The target is the A-kinase anchor protein 6-like protein of Neognathae, possibly a single domain of it.

Target sequence: EFVSKLDELIHWLNEAMETTENWTPPKAETDSLKLYLETHLSFKLNVDSHCALKEAVVEEGRQLLELIVSQKSGLKDMLQMIASQWKELQRQIKRQHSWILRALDIIKAEILATDVSAEDEEGTGSPK

Starting nanobody, numbered sequentially along its chain: EVQLVESGGGLVQAGGSLRLSCVASGITISDDGMAWYRQPPGNERDWVATIIDDDTQYADSVKGRFTVSRDNAKNTLYLQMNSLEPEDTATYYCWDYDNRIWGQGTLVTVSS

A model of the two together, with the target as the first chain:
Amino acid sequence: EFVSKLDELIHWLNEAMETTENWTPPKAETDSLKLYLETHLSFKLNVDSHCALKEAVVEEGRQLLELIVSQKSGLKDMLQMIASQWKELQRQIKRQHSWILRALDIIKAEILATDVSAEDEEGTGSPK
Amino acid sequence: EVQLVESGGGLVQAGGSLRLSCVASGITISDDGMAWYRQPPGNERDWVATIIDDDTQYADSVKGRFTVSRDNAKNTLYLQMNSLEPEDTATYYCWDYDNRIWGQGTLVTVSS
Repeated sequence: EFVSKLDELIHWLNEAMETTENWTPPKAETDSLKLYLETHLSFKLNVDSHCALKEAVVEEGRQLLELIVSQKSGLKDMLQMIASQWKELQRQIKRQHSWILRALDIIKAEILATDVSAEDEEGTGSPK
Repeated sequence: EVQLVESGGGLVQAGGSLRLSCVASGITISDDGMAWYRQPPGNERDWVATIIDDDTQYADSVKGRFTVSRDNAKNTLYLQMNSLEPEDTATYYCWDYDNRIWGQGTLVTVSS
């Protein structure tokens, strides 16, 4: 039923959007980053799992717009809002992923610096 | 027939500059999250830079030397590489987050 699907999607979208508003970059520390990544992937999977619901609401809403003569702008505006919020969720997920990539880069640089120090202590000459 | 095609790679001396291009066809990248990666010879592909809207992020090893940008009218992603070092030698790939596709890569060789 369209109304039931619409209510479910809007409720979920509001919750998801609110969650992204509080996101901050992760610490570049291995244990903290691991937990942050697990949370990121769980959220992404949850968003992906709602793709079918979003597609169904958008298609059924589009079909309904073809049948309605009056009040067409209200439903049209709601469908546009859904599309906009979905796009914004995707943008926030990509942004969070980029923060993770930067944190990983910092951790890798710290590991390389440690390896250089260990080699110097062994007296094998200087790595680059 | 969606593809990303990188170009602009080549041989350059240390301290030099190159500008890489990634031209998209079959898709519009104006709203897409995009990234550059590089694969040094015999190594794993490493993250270089990301651009999402106007927000950019860089690996520490390239920050201050490389600049990612895009021209939506030309459907093209750019990587301006300055003050190149031999360690920057790699095949450079562009990545589209939204369509989850890679380009074919363009080889950059920095000689000392």

All the structures and binding outcomes that follow are computational predictions, not experimental measurements.

## Round 1

We begin with three substitutions in the binder: Gly33→Ala in CDR1, and Thr50→Ile and Asp55→Tyr in CDR2. Gly33 grazes the target's Lys94, Thr50 rests on Ser98, and Asp55 only just reaches Arg91 and Arg95.

Together they are expected to hurt badly, so the starting design remains our template, the best so far. The model cannot place the variant reliably, and we cannot single out a cause.

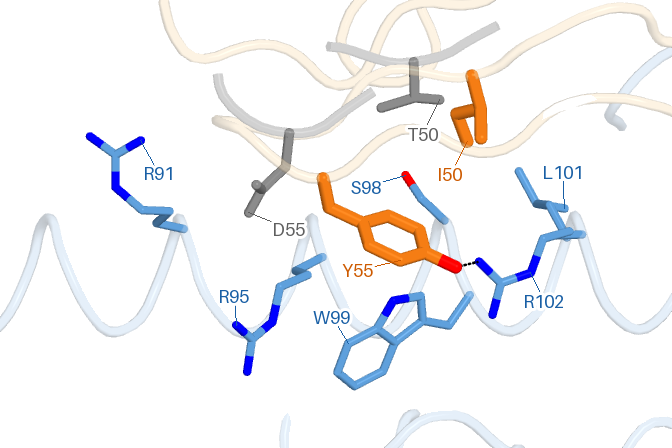
Asp55→Tyr and Thr50→Ile near Arg91, Arg95 and Ser98, with old side chains gray, new ones orange and target residues blue. The close-ups each come from a single predicted structure, whose polar contacts are dashed; some don't hold up in repeat predictions, and the text doesn't count them.

## Round 2

Next come Asp32→Leu, Asp53→Leu and, in CDR3, Tyr97→Glu. Asp32 brushes the target's Lys94, Asp53 forms a salt bridge with Arg91, and Tyr97 lies against Lys94 and His97, hydrogen-bonding to the histidine.

This variant is far less likely to bind, by the model, and its position is uncertain. Losing the salt bridge, the aromatic ring or both could be responsible.

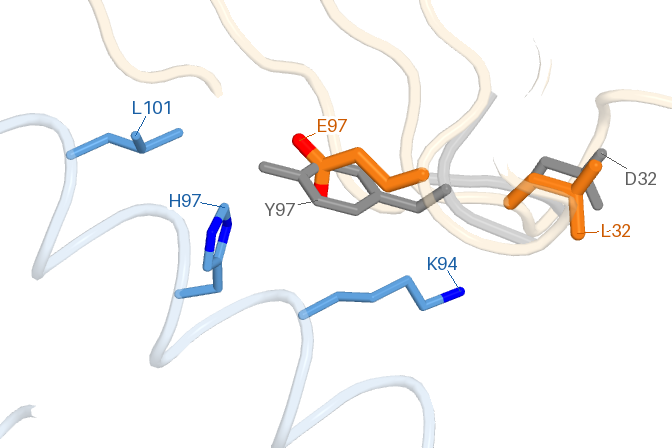
Tyr97→Glu and Asp32→Leu, laid onto the template's pose, with target Lys94, His97 and Leu101.

## Round 3

Tyr58→Arg changes a CDR2 residue that makes only glancing contact with the target's Arg102.

The substitution is predicted to be harmful. The arginine also just skims Arg102. Elsewhere, the binder's Gln57 meets Ser98, and Ala59 gains contact with Asp105 as Trp47 loses it. Added positive charge may be unwelcome on so basic a surface, though the contacts do not settle this.

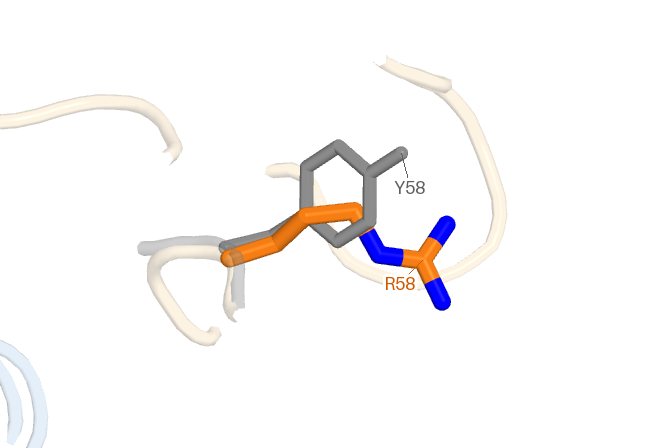
Tyr58→Arg, with no target residue close enough to be drawn.

## Round 4

Ile52→Leu swaps one isomer for another in CDR2, where the isoleucine sits against the target's Lys94 and Arg95.

We get what is expected to be a weaker binder. Leucine touches the same residues, and the binder's Asp55 even gains a salt bridge to Arg95, so the contacts offer no explanation. Perhaps isoleucine's branching near the backbone fits better.

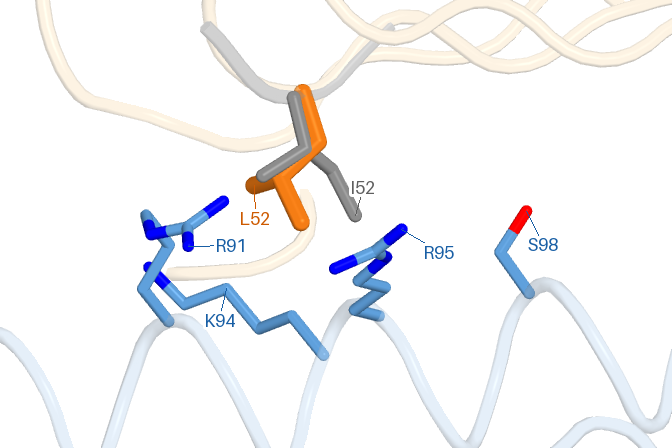
Ile52→Leu beside target Arg91, Lys94, Arg95 and Ser98.

## Round 5

Now we combine Asp31→Trp, Asp53→Gln and Tyr97→Asp. Asp31 and Asp53 form salt bridges with the target's Lys87 and Arg91, respectively, while Tyr97 contacts Lys94 and His97.

The combination is predicted to be strongly deleterious, and no dependable complex emerges. It removes charge pairs and the ring at once, so their effects cannot be separated.

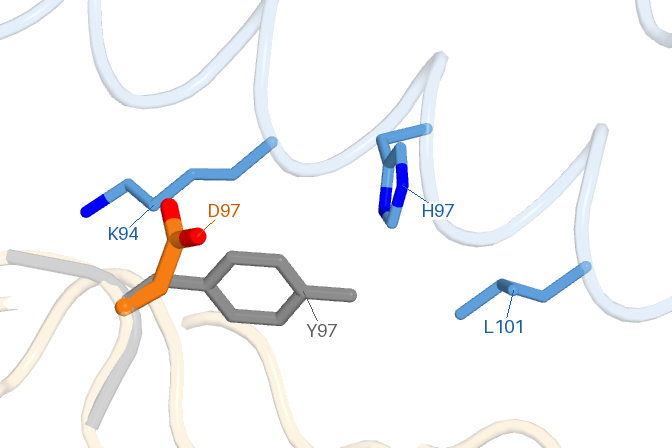
Tyr97→Asp, laid onto the template's pose, with target Lys94, His97 and Leu101.

## Round 6

Tyr97→Gly, made alone, removes the whole side chain that lies against the target's Lys94 and His97.

By the model, binding becomes much less likely, with no clear docking position. The tyrosine probably supplies important contact surface, and glycine may also loosen CDR3.

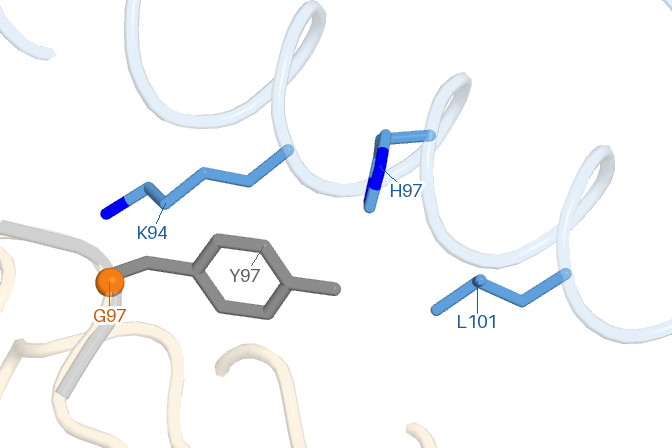
Tyr97→Gly, superimposed on the template's pose, near target Lys94, His97 and Leu101.

## Round 7

Tyr97→Thr keeps a hydroxyl at the position facing the target's Lys94 and His97, but on a much shorter side chain.

This is expected to hurt, though less severely than glycine, and the placement is again unreliable. A hydroxyl alone seems insufficient without the ring's reach and flat surface.

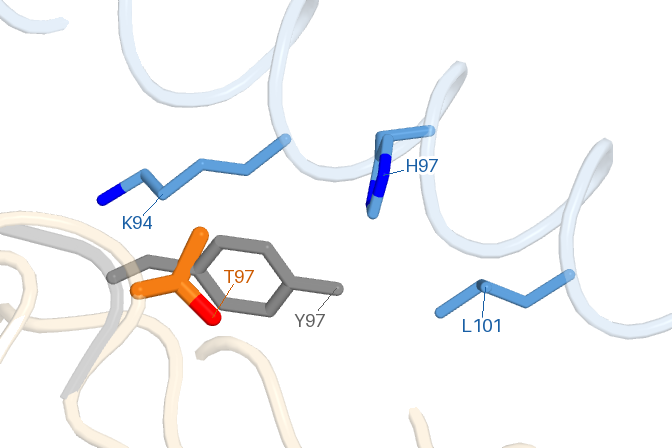
Tyr97→Thr, overlaid on the template's pose, alongside target Lys94, His97 and Leu101.

## Round 8

Asp55→Glu adds one methylene to the CDR2 acid that hardly reaches the target's Arg91 and Arg95.

The substitution is predicted to be beneficial, and this design becomes the template. Glu55 forms salt bridges with both arginines. The charge is unchanged, so the likely gain is reach: the carboxylate now gets close enough to pair.

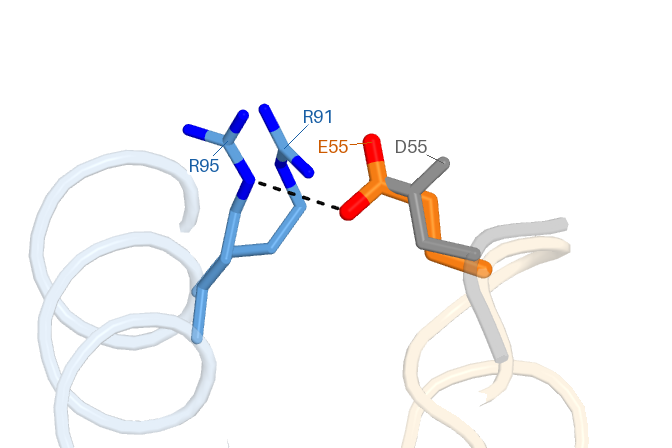
Asp55→Glu with target Arg91 and Arg95.

## Round 9

Here we make Asp31→Glu, Gly33→Leu and Gln57→Glu. Asp31 leans on and pairs with the target's Lys87, Gly33 scarcely meets Lys94, and Gln57, in CDR2, rests on Ser98.

The result is expected to be a stronger binder, and all three substitutions enter the template. Glu31 keeps the Lys87 salt bridge and adds a backbone hydrogen bond with Lys94. Leu33 settles against Lys94 and Ser98. Glu57 touches and hydrogen-bonds to Trp99 and pairs with Arg102.

The pose shifts, bringing the binder's Ile52 onto Arg91 and Tyr97 onto Leu101, while Trp47 leaves Leu101 and Asp105, and Thr50 leaves Ser98. Filling the space at position 33 and adding a charge pair are both plausible benefits, but neither is isolated.

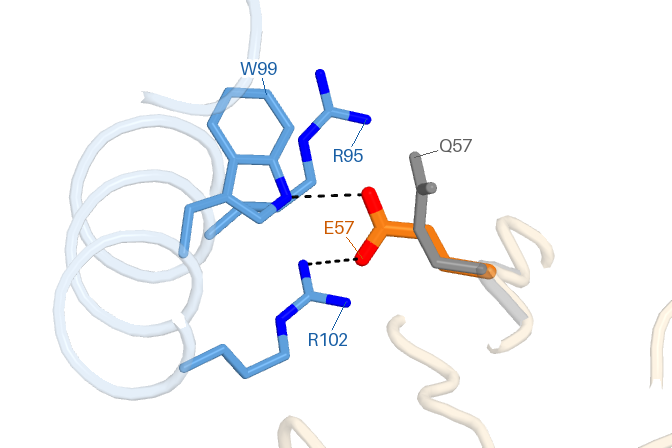
Gln57→Glu, with the old binder laid onto the new pose, near target Arg95, Trp99 and Arg102.

## Round 10

Leu33→Glu puts an acid where leucine contacts the target's Lys94 and Ser98.

It is predicted to be very harmful, and the model finds no convincing arrangement. A neighbouring lysine does not guarantee a salt bridge. This spot probably presents the lysine's hydrocarbon stem, where burying a carboxylate would be costly.

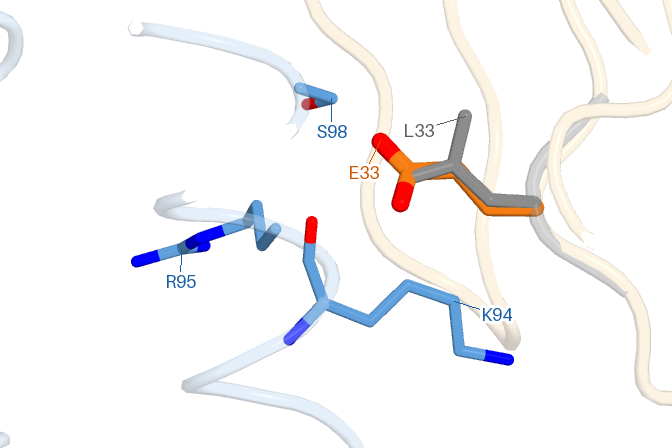
Leu33→Glu, laid onto the template's pose, with target Lys94, Arg95 and Ser98.

## Round 11

The substitutions are Glu31→Tyr, Ile52→Glu and, in CDR3, Asp98→Gln. Glu31 pairs with the target's Lys87 and has a backbone hydrogen bond with Lys94, Ile52 lies against Arg91 and Lys94, and Asp98 forms a salt bridge with Lys94.

This is expected to be a far weaker binder, and its pose is unresolved. Removing acids from lysine partners and charging a nonpolar contact could each contribute.

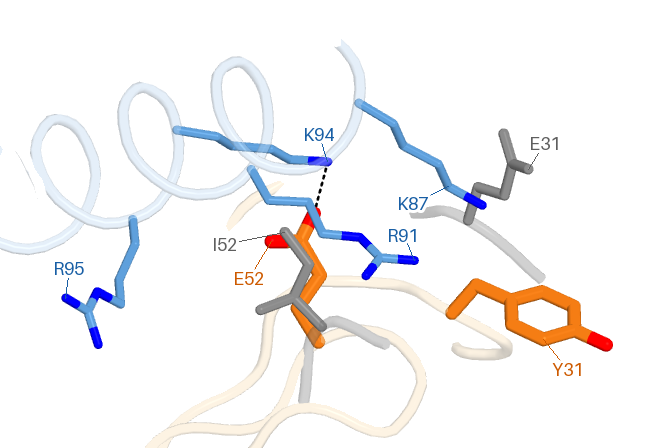
Ile52→Glu and Glu31→Tyr among target Lys87, Arg91, Lys94 and Arg95.

## Round 12

Glu55→Leu, Glu57→Asp and Asp98→Ile each change an acid. Glu55 pairs with the target's Arg91 and Arg95, Glu57 engages Trp99 and Arg102, and Asp98 pairs with Lys94.

The set is expected to hurt greatly and gives no trustworthy structure. Leucine and isoleucine cannot form salt bridges, and aspartate may fall short of its partners, but we cannot apportion the loss.

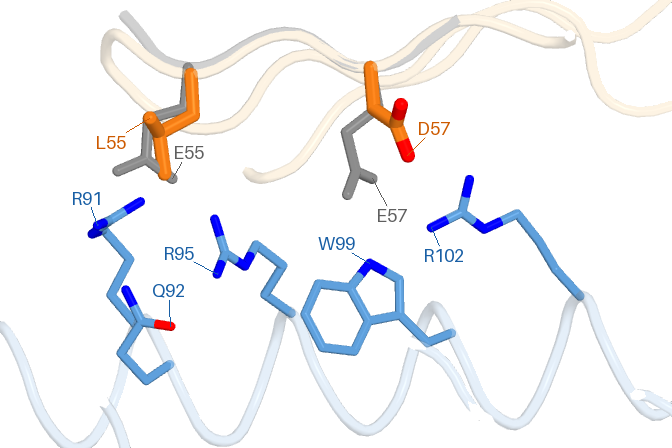
Glu57→Asp and Glu55→Leu, laid onto the template's pose, with target Arg91, Arg95, Trp99 and Arg102.

## Round 13

Leu33→Trp enlarges the nonpolar side chain facing the target's Lys94 and Ser98.

The model makes this variant far less likely to bind. Tryptophan keeps those contacts and extends to His97 and Leu101, but the pose moves. The binder's Glu31 loses its backbone hydrogen bond with Lys94, Ile52 trades Arg91 for Arg95, and Glu57 no longer rests on Trp99. The ring seems too bulky, gaining contacts at its neighbours' expense.

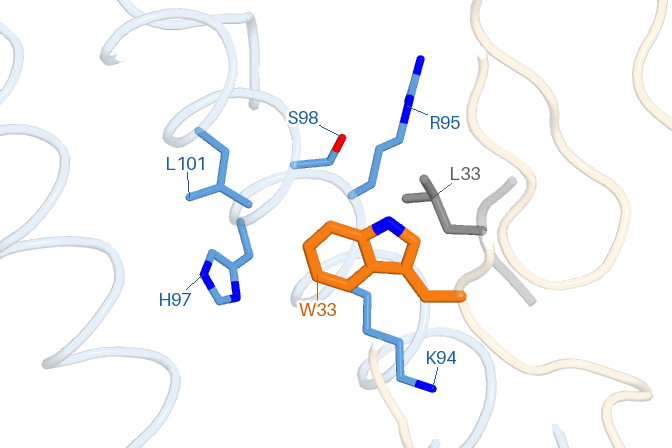
Leu33→Trp against target Lys94, Arg95, His97, Ser98 and Leu101.

## Round 14

Glu57→Met replaces the acid that touches and hydrogen-bonds to the target's Trp99 and forms a salt bridge with Arg102.

This is predicted to be helpful, and we carry it forward as the template. Methionine lies across Ser98, Trp99 and Arg102. The pose adjusts: the binder's Glu31 closes against Lys87, Leu33 moves from Ser98 to His97, and framework Asp46 pairs with Lys108. Glu55 loses its salt bridge to Arg91, and Tyr97 its hydrogen bond to His97.

A flexible, nonpolar chain probably suits the tryptophan ring and arginine stem well enough to outweigh the lost polar bonds.

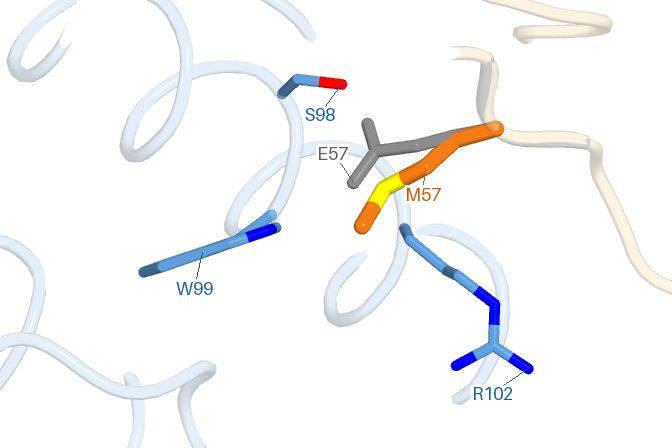
Glu57→Met, with the old binder laid onto the new pose, beside target Ser98, Trp99 and Arg102.

## Round 15

We now take Glu55→Gln, Met57→Tyr and Tyr97→Gln together. Glu55 pairs with the target's Arg95, Met57 covers Ser98, Trp99 and Arg102, and Tyr97 contacts Lys94 and His97.

A strongly deleterious effect is predicted, with the binder's position left in doubt. Losing Tyr97 is a suspect, given rounds 6 and 7, but the lost charge at 55 and the rigid ring at 57 may also matter.

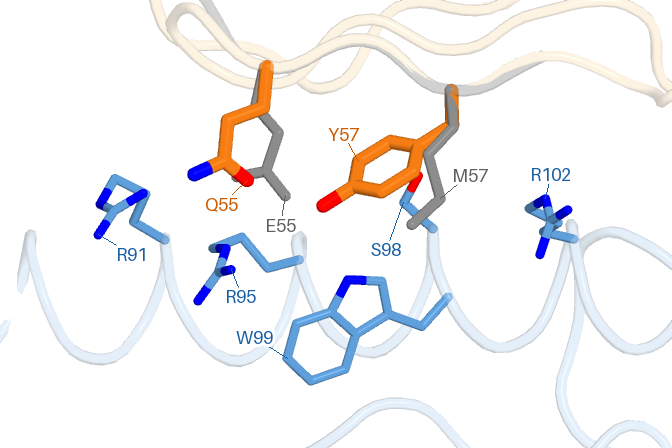
Met57→Tyr and Glu55→Gln, laid onto the template's pose, with target Arg91, Arg95, Trp99 and Arg102.

## Round 16

Met57→Val puts a short, branched side chain where methionine spans the target's Ser98, Trp99 and Arg102.

The variant is expected to be a much weaker binder, and it cannot be docked with confidence. Nonpolar character alone seems insufficient. Glutamine, glutamate and methionine, which all appear in templates here, share a length and flexibility that valine lacks.

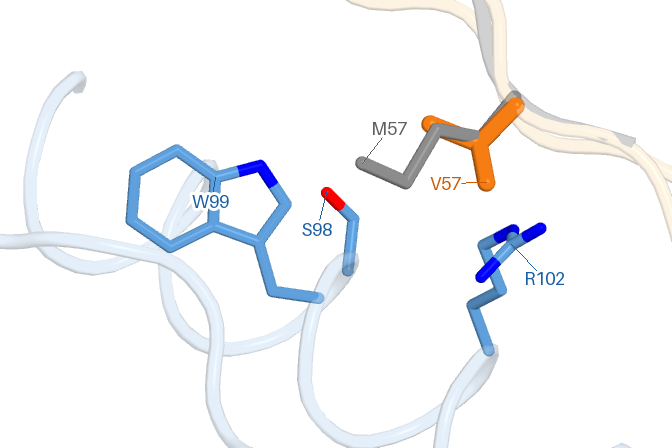
Met57→Val near target Ser98, Trp99 and Arg102.

## What the target wants

The best design is that of round 14, carrying Asp31→Glu, Gly33→Leu, Asp55→Glu and Gln57→Met. Its interface is modelled with confidence, and it is far more likely to bind, by the model, than the starting nanobody.

Final sequence: EVQLVESGGGLVQAGGSLRLSCVASGITISEDLMAWYRQPPGNERDWVATIIDDETMYADSVKGRFTVSRDNAKNTLYLQMNSLEPEDTATYYCWDYDNRIWGQGTLVTVSS

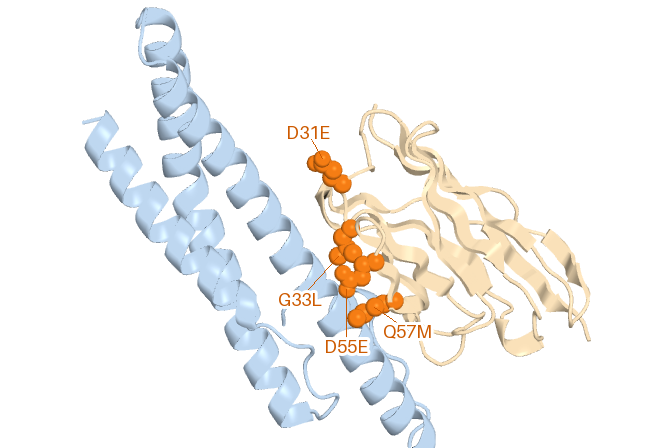
The final complex, with the target pale blue, the binder pale orange and side chains that differ from the start as orange spheres.

The site is helical and rich in lysine and arginine, and the predictions favor acids that can reach those charged tips. The clearest case is the binder's Glu55, with the target's Arg95. Glu31 pairs with Lys87, Asp53 with Arg91 and Asp98 with Lys94, although these positions were changed only in combinations. Framework Asp46 and Asp60 pair with Lys108 and Arg102, and Trp47 covers Leu101, Arg102 and Asp105, all untested by substitution.

Among these charges, the predictions favor well-fitted nonpolar and aromatic side chains: a medium-sized leucine at 33 and tyrosine at 97 against Lys94 and His97, isoleucine at 52 against Arg91 and Lys94, and a long, flexible methionine at 57 over Ser98, Trp99 and Arg102.

They argue against shrinking Tyr97, putting an acid or a bulky ring at 33, using leucine at 52 or valine at 57, and adding positive charge at 58. On this target, a side chain's length and shape appear to count as much as its charge.